Fitting a helical minibinder to an Hpt protein

The site on this Hpt protein from Alphaproteobacteria poses a problem of shape and grease. Much of it is helical surface, where small alanines lie among larger hydrophobic side chains, with charged and polar groups close by. A binder has to cover the nonpolar parts closely without stranding a charge, its own or the target's, away from water. All structures and outcomes described here were computed, and none was measured in an experiment.

Target sequence: MAADTPGDDEDYEVIKPPQTLRSKVRELGPRETAKFNPIEAAEAAMQRLSGNFDGWMRKEADELGSAWQAVEENGLTAETLDPVYQAAHNIKGQAVTLGYPLVGQAAALFCHLVDCAQDAAQLPTEIVGRYVAAIRAMVAEGARDETSPAGQQLVQGLAEITDTLLKAQSKKK

Starting minibinder, 76 residues: SEEVDRMARELIEELRRLAGSPEFTEEERAFFRALLELAEAVYENRGRLSVEEYERQVDAIADAAEEILDAFRRSR

Predicted complex (target, then binder):
Amino acid sequence: MAADTPGDDEDYEVIKPPQTLRSKVRELGPRETAKFNPIEAAEAAMQRLSGNFDGWMRKEADELGSAWQAVEENGLTAETLDPVYQAAHNIKGQAVTLGYPLVGQAAALFCHLVDCAQDAAQLPTEIVGRYVAAIRAMVAEGARDETSPAGQQLVQGLAEITDTLLKAQSKKK
Amino acid sequence: SEEVDRMARELIEELRRLAGSPEFTEEERAFFRALLELAEAVYENRGRLSVEEYERQVDAIADAAEEILDAFRRSR
Repeated sequence: MAADTPGDDEDYEVIKPPQTLRSKVRELGPRETAKFNPIEAAEAAMQRLSGNFDGWMRKEADELGSAWQAVEENGLTAETLDPVYQAAHNIKGQAVTLGYPLVGQAAALFCHLVDCAQDAAQLPTEIVGRYVAAIRAMVAEGARDETSPAGQQLVQGLAEITDTLLKAQSKKK
Repeated sequence: SEEVDRMARELIEELRRLAGSPEFTEEERAFFRALLELAEAVYENRGRLSVEEYERQVDAIADAAEEILDAFRRSR
């Protein structure tokens, strides 16, 4: 810790967390024209890596949409639901890693609904479609986490729908 | 694949070493910890990726790790 860092300039540490705002502020800083900054180089490398994972997240959402297309064309059946479930399950397993925890929550709610429903293929197709649409919208708009009020509202709405549907099935028993 | 699985495990082992190395400051080690979390998550989810996608993600993390390591060592 001591002595290995060129200069003990505390200014940079205070400013660290936000990516979008920091990028703009950093572009205006006079120290960027002076010399190599290893922390800034590392931040740039992490930002390029983050863009790679955004592409992965979009690819997973597109696969979910492609699976849903079969439901739109052929109706909701066990056969058309299974690929949708598998795509959502993949999203559930990957989204936190890719920087999209809210998307992961939406996918988990969908998987929970399908797992717990007595006959998931008999669920209203429009309602199932809302989960797919919400996941795709959050990815497209970059609604990643708790800093997105719109994303939080979507997840909350899906949670309420999930609870309502599963309670309705319990009453019929 | 076996080859990509070996690459991923070696990357994870090296990132653990770097994240704990006294060669670096705590700020620098935090970058290696972030990369470690990503590598572990890619490895945990490898069964959901094609072999090509899995290899691309392992390679991307390894490339970022090398770039960051070079930057930290060049500044010394």

The binder faced the target with its second and third helices. Each mutant was compared with the parent sequence, meaning the best design up to that point. All mutations were in the binder, and target residues are identified as such.

With E28I in place on helix 2, predicted binding fell. The glutamate had only grazed target I39, whereas isoleucine packed against target P38 and I39. However, the binder shifted, and although L38 reached target L49, I68 lost target A45 and M46, and F72 lost target A42. The local gain apparently cost more valuable packing along helix 3.

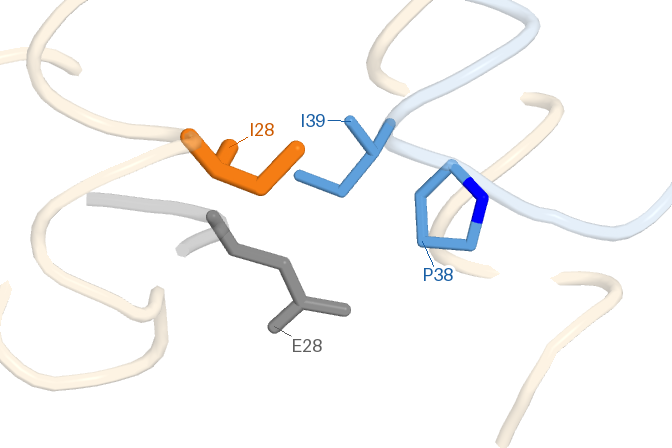
E28I beside target P38 and I39, with the old side chain in gray, the new one in orange and target residues in blue. Throughout, dashed lines are the polar contacts of just the one model drawn; the text goes by what most predictions agree on, which may be fewer bonds.

I68A, on helix 3, likely disfavored complex formation, and by a large margin. Isoleucine had covered target A42, A45 and M46, while alanine scarcely reached A42. Binder F31 also lost target I39, and a new hydrogen bond from N45 to target Q94 did not compensate. Target alanines project very little, so the binder probably has to supply the bulk here.

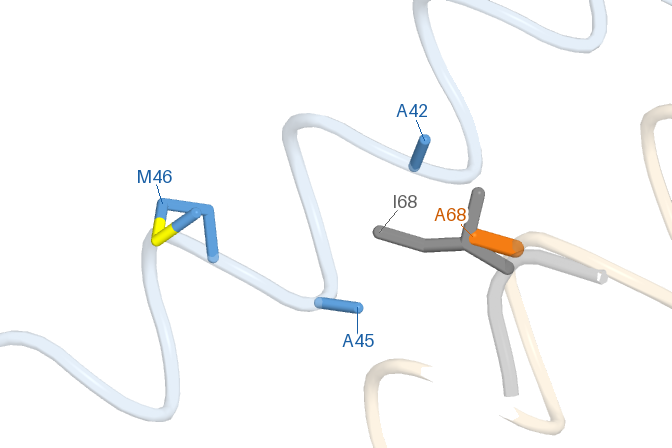
I68A with target A42, A45 and M46.

Given F72W, the mutant was expected to fall short of the parent sequence in binding the target. This helix 3 phenylalanine had rested on target P38 and A42, and tryptophan kept only P38 in a shifted pose. The larger ring may have been unable to settle into the same space.

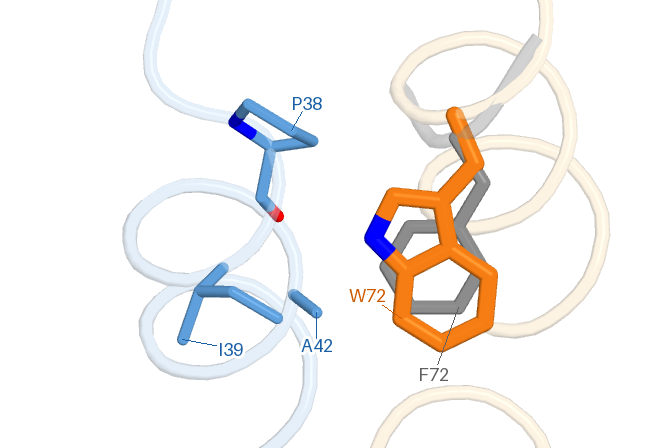
F72W near target P38, I39 and A42, with the old binder superimposed on the new pose.

With A64D on helix 3, modelled binding dropped. Alanine had just brushed target L49. Aspartate lay against target A45 and L49, while binder E67 lost its contact with target A45. Pressing a carboxylate onto nonpolar groups strips away its water, a plausible reason why closer contact did not help.

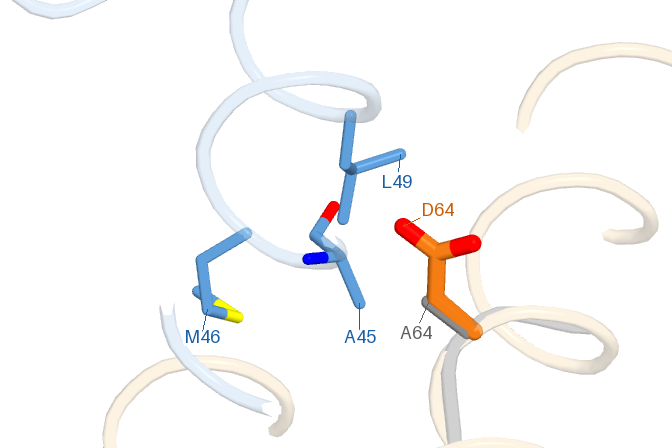
A64D near target A45, M46 and L49, with the old binder superimposed on the new pose.

F72I likely left complex formation about unchanged. Isoleucine gave up the ring's packing on target P38 and A42, retaining only a glancing contact with P38. Elsewhere, L38 replaced A41 against target T97, N45 hydrogen bonded to target Q94, and binder L49 lost target W56. These changes may have balanced out, and an aromatic ring did not seem essential. The parent sequence kept F72.

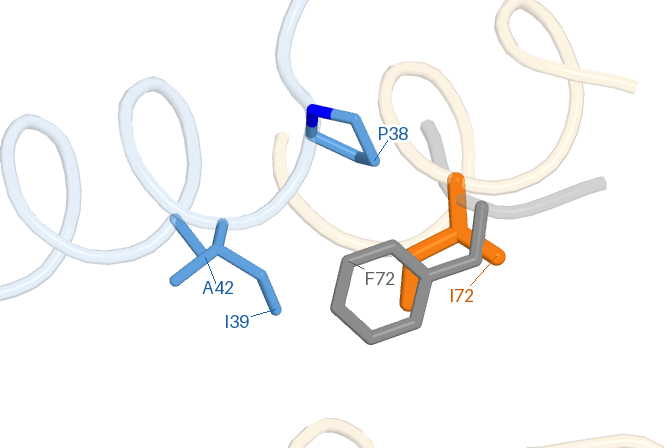
F72I with target P38, I39 and A42.

The N45H mutant was expected to bind about as well as the parent sequence. Histidine preserved this helix 2 position's contact with target Q94 and added target W56. Binder R48 also gained a backbone hydrogen bond with target K59 and a salt bridge to target E63, and L38 reached target L49. The added contacts do not explain the level result, and N45 stayed.

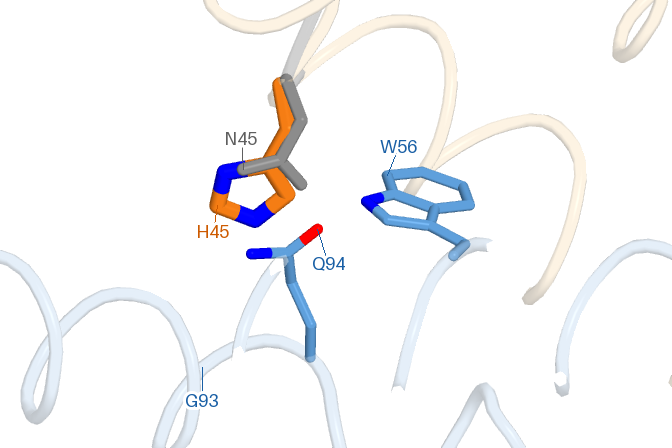
N45H near target W56, G93 and Q94, with the old binder superimposed on the new pose.

With F72R in place, predicted binding fell sharply. Phenylalanine had packed against target P38 and A42, but the arginine mutant could not be placed reliably on the target, so its contacts are unknown. A charged guanidinium group was presumably a poor match for this nonpolar patch, which had tolerated isoleucine.

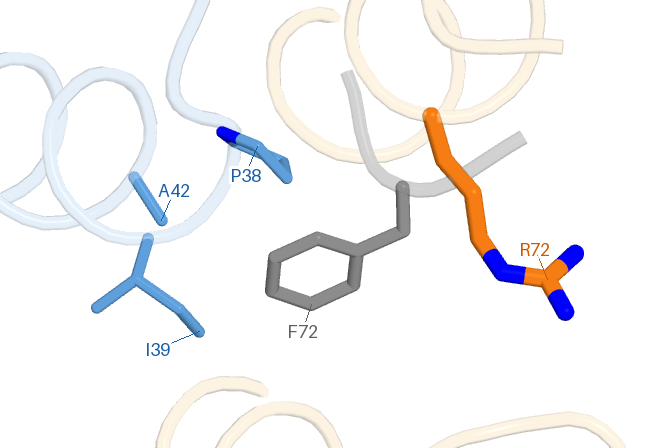
F72R near target P38, I39 and A42, with the mutant overlaid on the earlier design's pose.

I68E was predicted to strongly disfavor complex formation. Here too, no dependable bound arrangement emerged. In isoleucine's place, glutamate would have brought a charge against target A42, A45 and M46. Together with the alanine result, this suggested that position 68 needs both bulk and hydrophobic character.

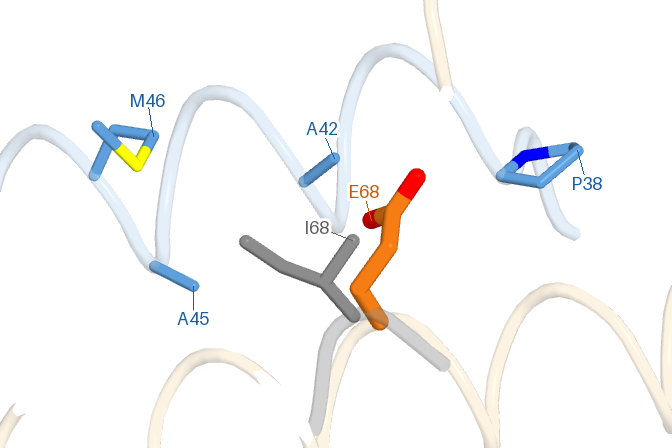
I68E near target P38, A42, A45 and M46, with the mutant overlaid on the earlier design's pose.

Given F31V, the mutant was expected to fall far short of the parent sequence. From helix 2, the phenylalanine had spanned target I39, A42, E43 and M46, and with valine the binder's position became uncertain. A short, branched side chain probably could not stand in for a ring reaching across successive turns of the target helix.

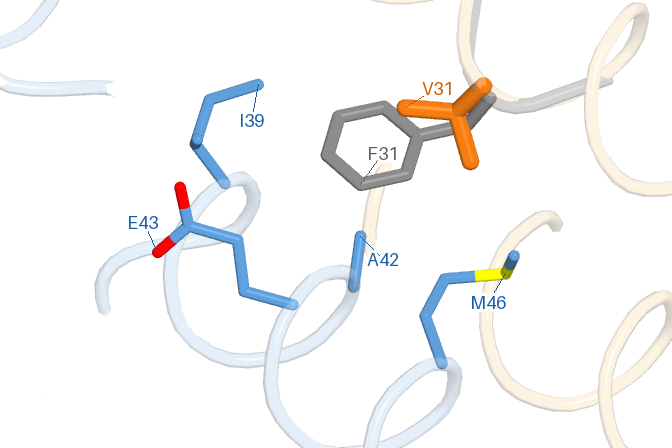
F31V near target I39, A42, E43 and M46, with the mutant overlaid on the earlier design's pose.

With A41L on helix 2, predicted binding rose. Alanine had contacted only target T97, while leucine reached target W56, Q94, T97 and L98. The pose shifted, adding a salt bridge from binder R48 to target E63 and packing between A64 and target L49. Leucine seems to have filled partly hydrophobic space that alanine left empty. A41L became part of the parent sequence.

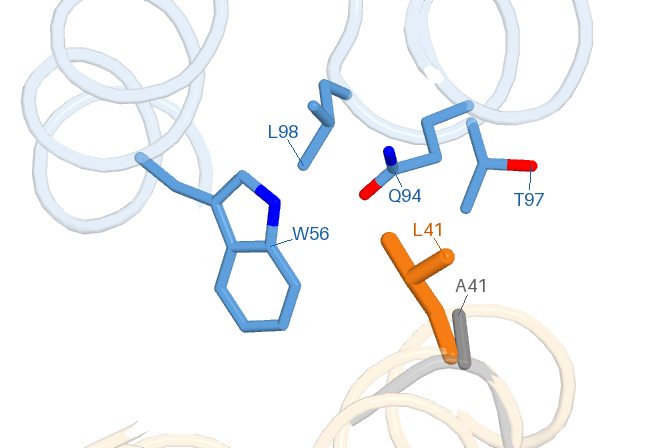
A41L near target W56, Q94, T97 and L98, with the old binder superimposed on the new pose.

F31A likely disfavored complex formation. Alanine made no consistent contact where the ring had covered target I39, A42, E43 and M46. The binder moved, and A64 lost target L49, again pointing to the ring as a support for the interface. The penalty was less severe than for valine, but the parent sequence now contained L41, so the two mutations were not directly comparable.

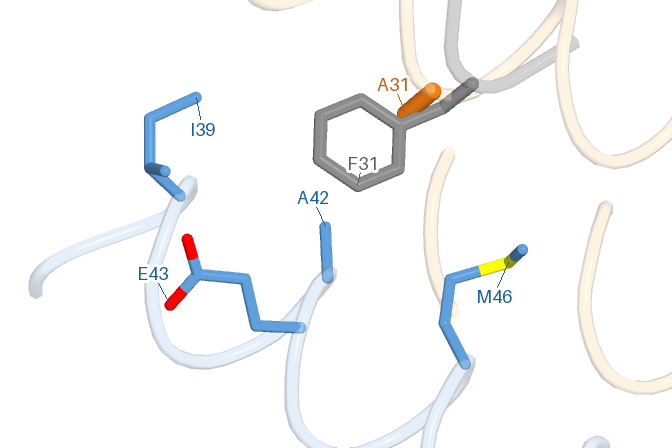
F31A with target I39, A42, E43 and M46.

Given R74F, near the end of helix 3, the mutant was expected to roughly equal the parent sequence. Both arginine and phenylalanine lay against target F36. Arginine can pack on a ring through its methylenes or its flat charged group, so an aromatic replacement may have had little to add. The mutation was not kept.

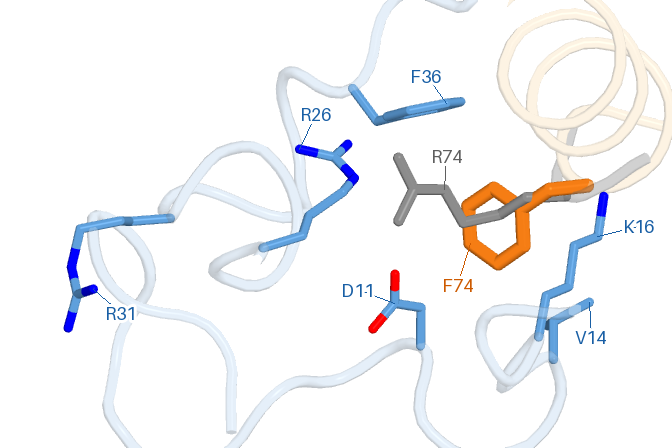
R74F with target D11, V14, K16, R26, R31 and F36.

With R74K, computed binding stayed about level. Lysine maintained the contact with target F36, as phenylalanine had. The position appeared tolerant of different sizeable side chains, charged or not, and arginine remained.

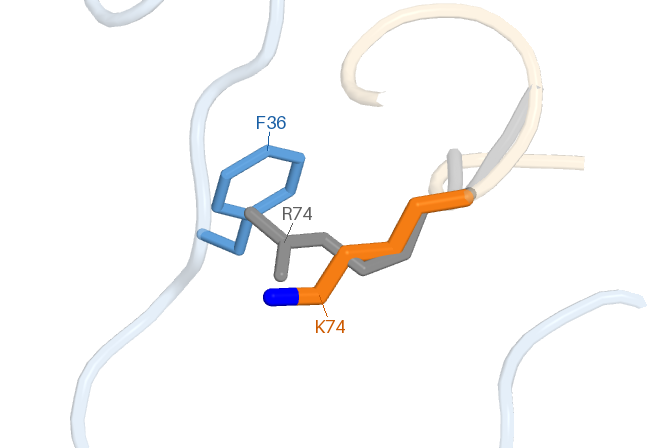
R74K beside target F36, with the old binder superimposed on the new pose.

A34R, on helix 2, likely favored complex formation. Alanine had hardly reached target M46, whereas arginine packed against it and hydrogen bonded to the backbone of target T97. Its long hydrocarbon stem and polar tip plausibly suited a spot where nonpolar surface borders hydrogen bond acceptors. A34R was carried forward alongside A41L.

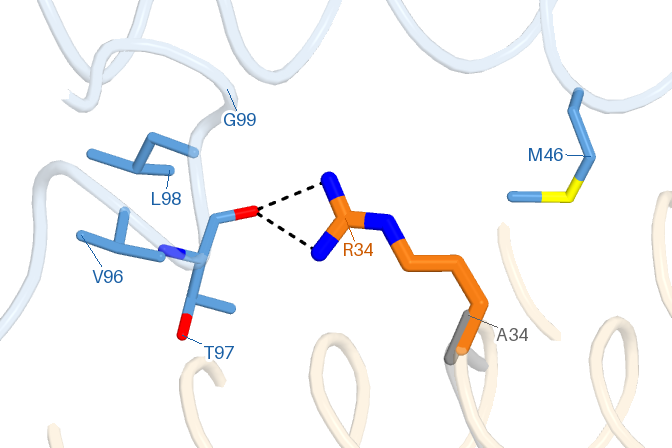
A34R with target M46, V96, T97, L98 and G99.

The S75Y mutant was expected to match the parent sequence, more or less. At the end of helix 3, serine had touched target P38, and tyrosine lay against target F36 instead. Trading one peripheral contact for another apparently brought no net benefit, so S75 stayed.

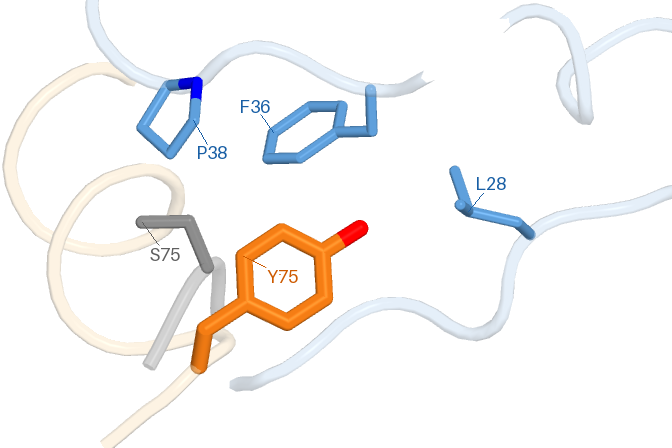
S75Y with target L28, F36 and P38.

With E53A on helix 3, predicted binding increased. The mutation removed a salt bridge to target K59, and alanine sat against target Q94 in a shifted pose. Binder R34 exchanged its hydrogen bond to the target T97 backbone for a salt bridge with target E43. L41 left target W56 and Q94 and gained target V96, while V42 reached target T97. Exposed salt bridges often contribute little, and losing this one may have allowed a better overall fit, although no single new contact can be credited. E53A joined the parent sequence.

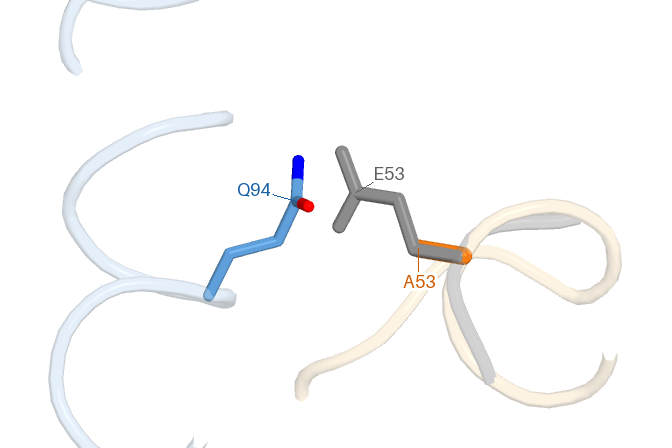
E53A beside target Q94, with the old binder superimposed on the new pose.

F31S was predicted to disfavor complex formation heavily. Serine held none of the ring's contacts with target I39, A42, E43 and M46. As the binder shifted, R34 and L41 returned to their previous partners and V42 lost target T97. A small polar side chain probably left the hydrophobic patch poorly covered and undermined the packing farther along the helix.

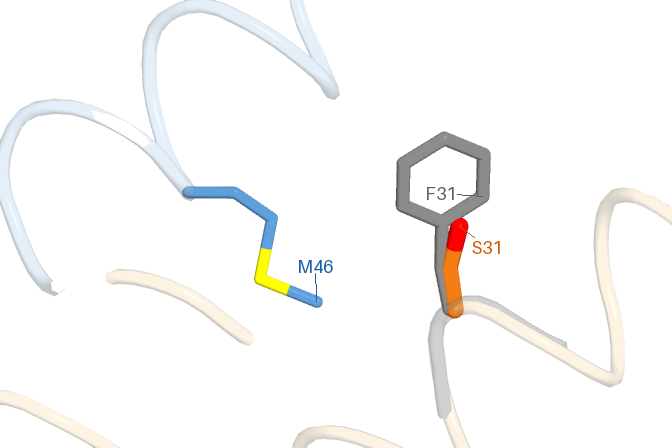
F31S beside target M46, with the old binder superimposed on the new pose.

The best design overall combined A34R, A41L and E53A. It was predicted to bind far better than the starting sequence, and its interface was modelled with confidence.

Final sequence: SEEVDRMARELIEELRRLAGSPEFTEEERAFFRRLLELAELVYENRGRLSVEAYERQVDAIADAAEEILDAFRRSR

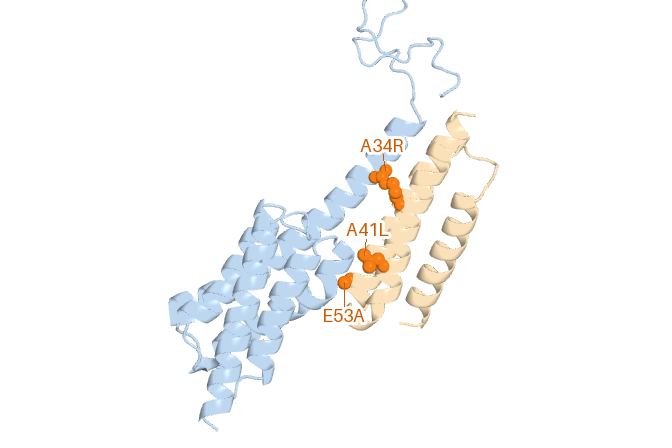
The final complex, with the target in pale blue, the binder in pale orange and side chains that differ from the start as orange spheres.

For this target, the predictions favor a hydrophobic center built on binder F31, over target I39, A42, E43 and M46, and binder I68, over target A42, A45 and M46. Every replacement tried at either position was unfavorable. Beside them, position 72 suits a nonpolar residue of moderate size near target P38, with phenylalanine and isoleucine both preferred to tryptophan. Around that center, the predictions favor leucine at 41 against target V96 and T97, arginine at 34 to cover target M46 and pair with target E43, and alanine over glutamate at 53 near target Q94. Binder positions 45, 74 and 75 were indifferent to the mutations tried.

The same predictions argue against shrinking residues 31 or 68, against placing charge on the nonpolar surface opposite 64, 68 or 72, and against adding a hydrophobic contact at the edge, as at 28, when it disturbs the central packing.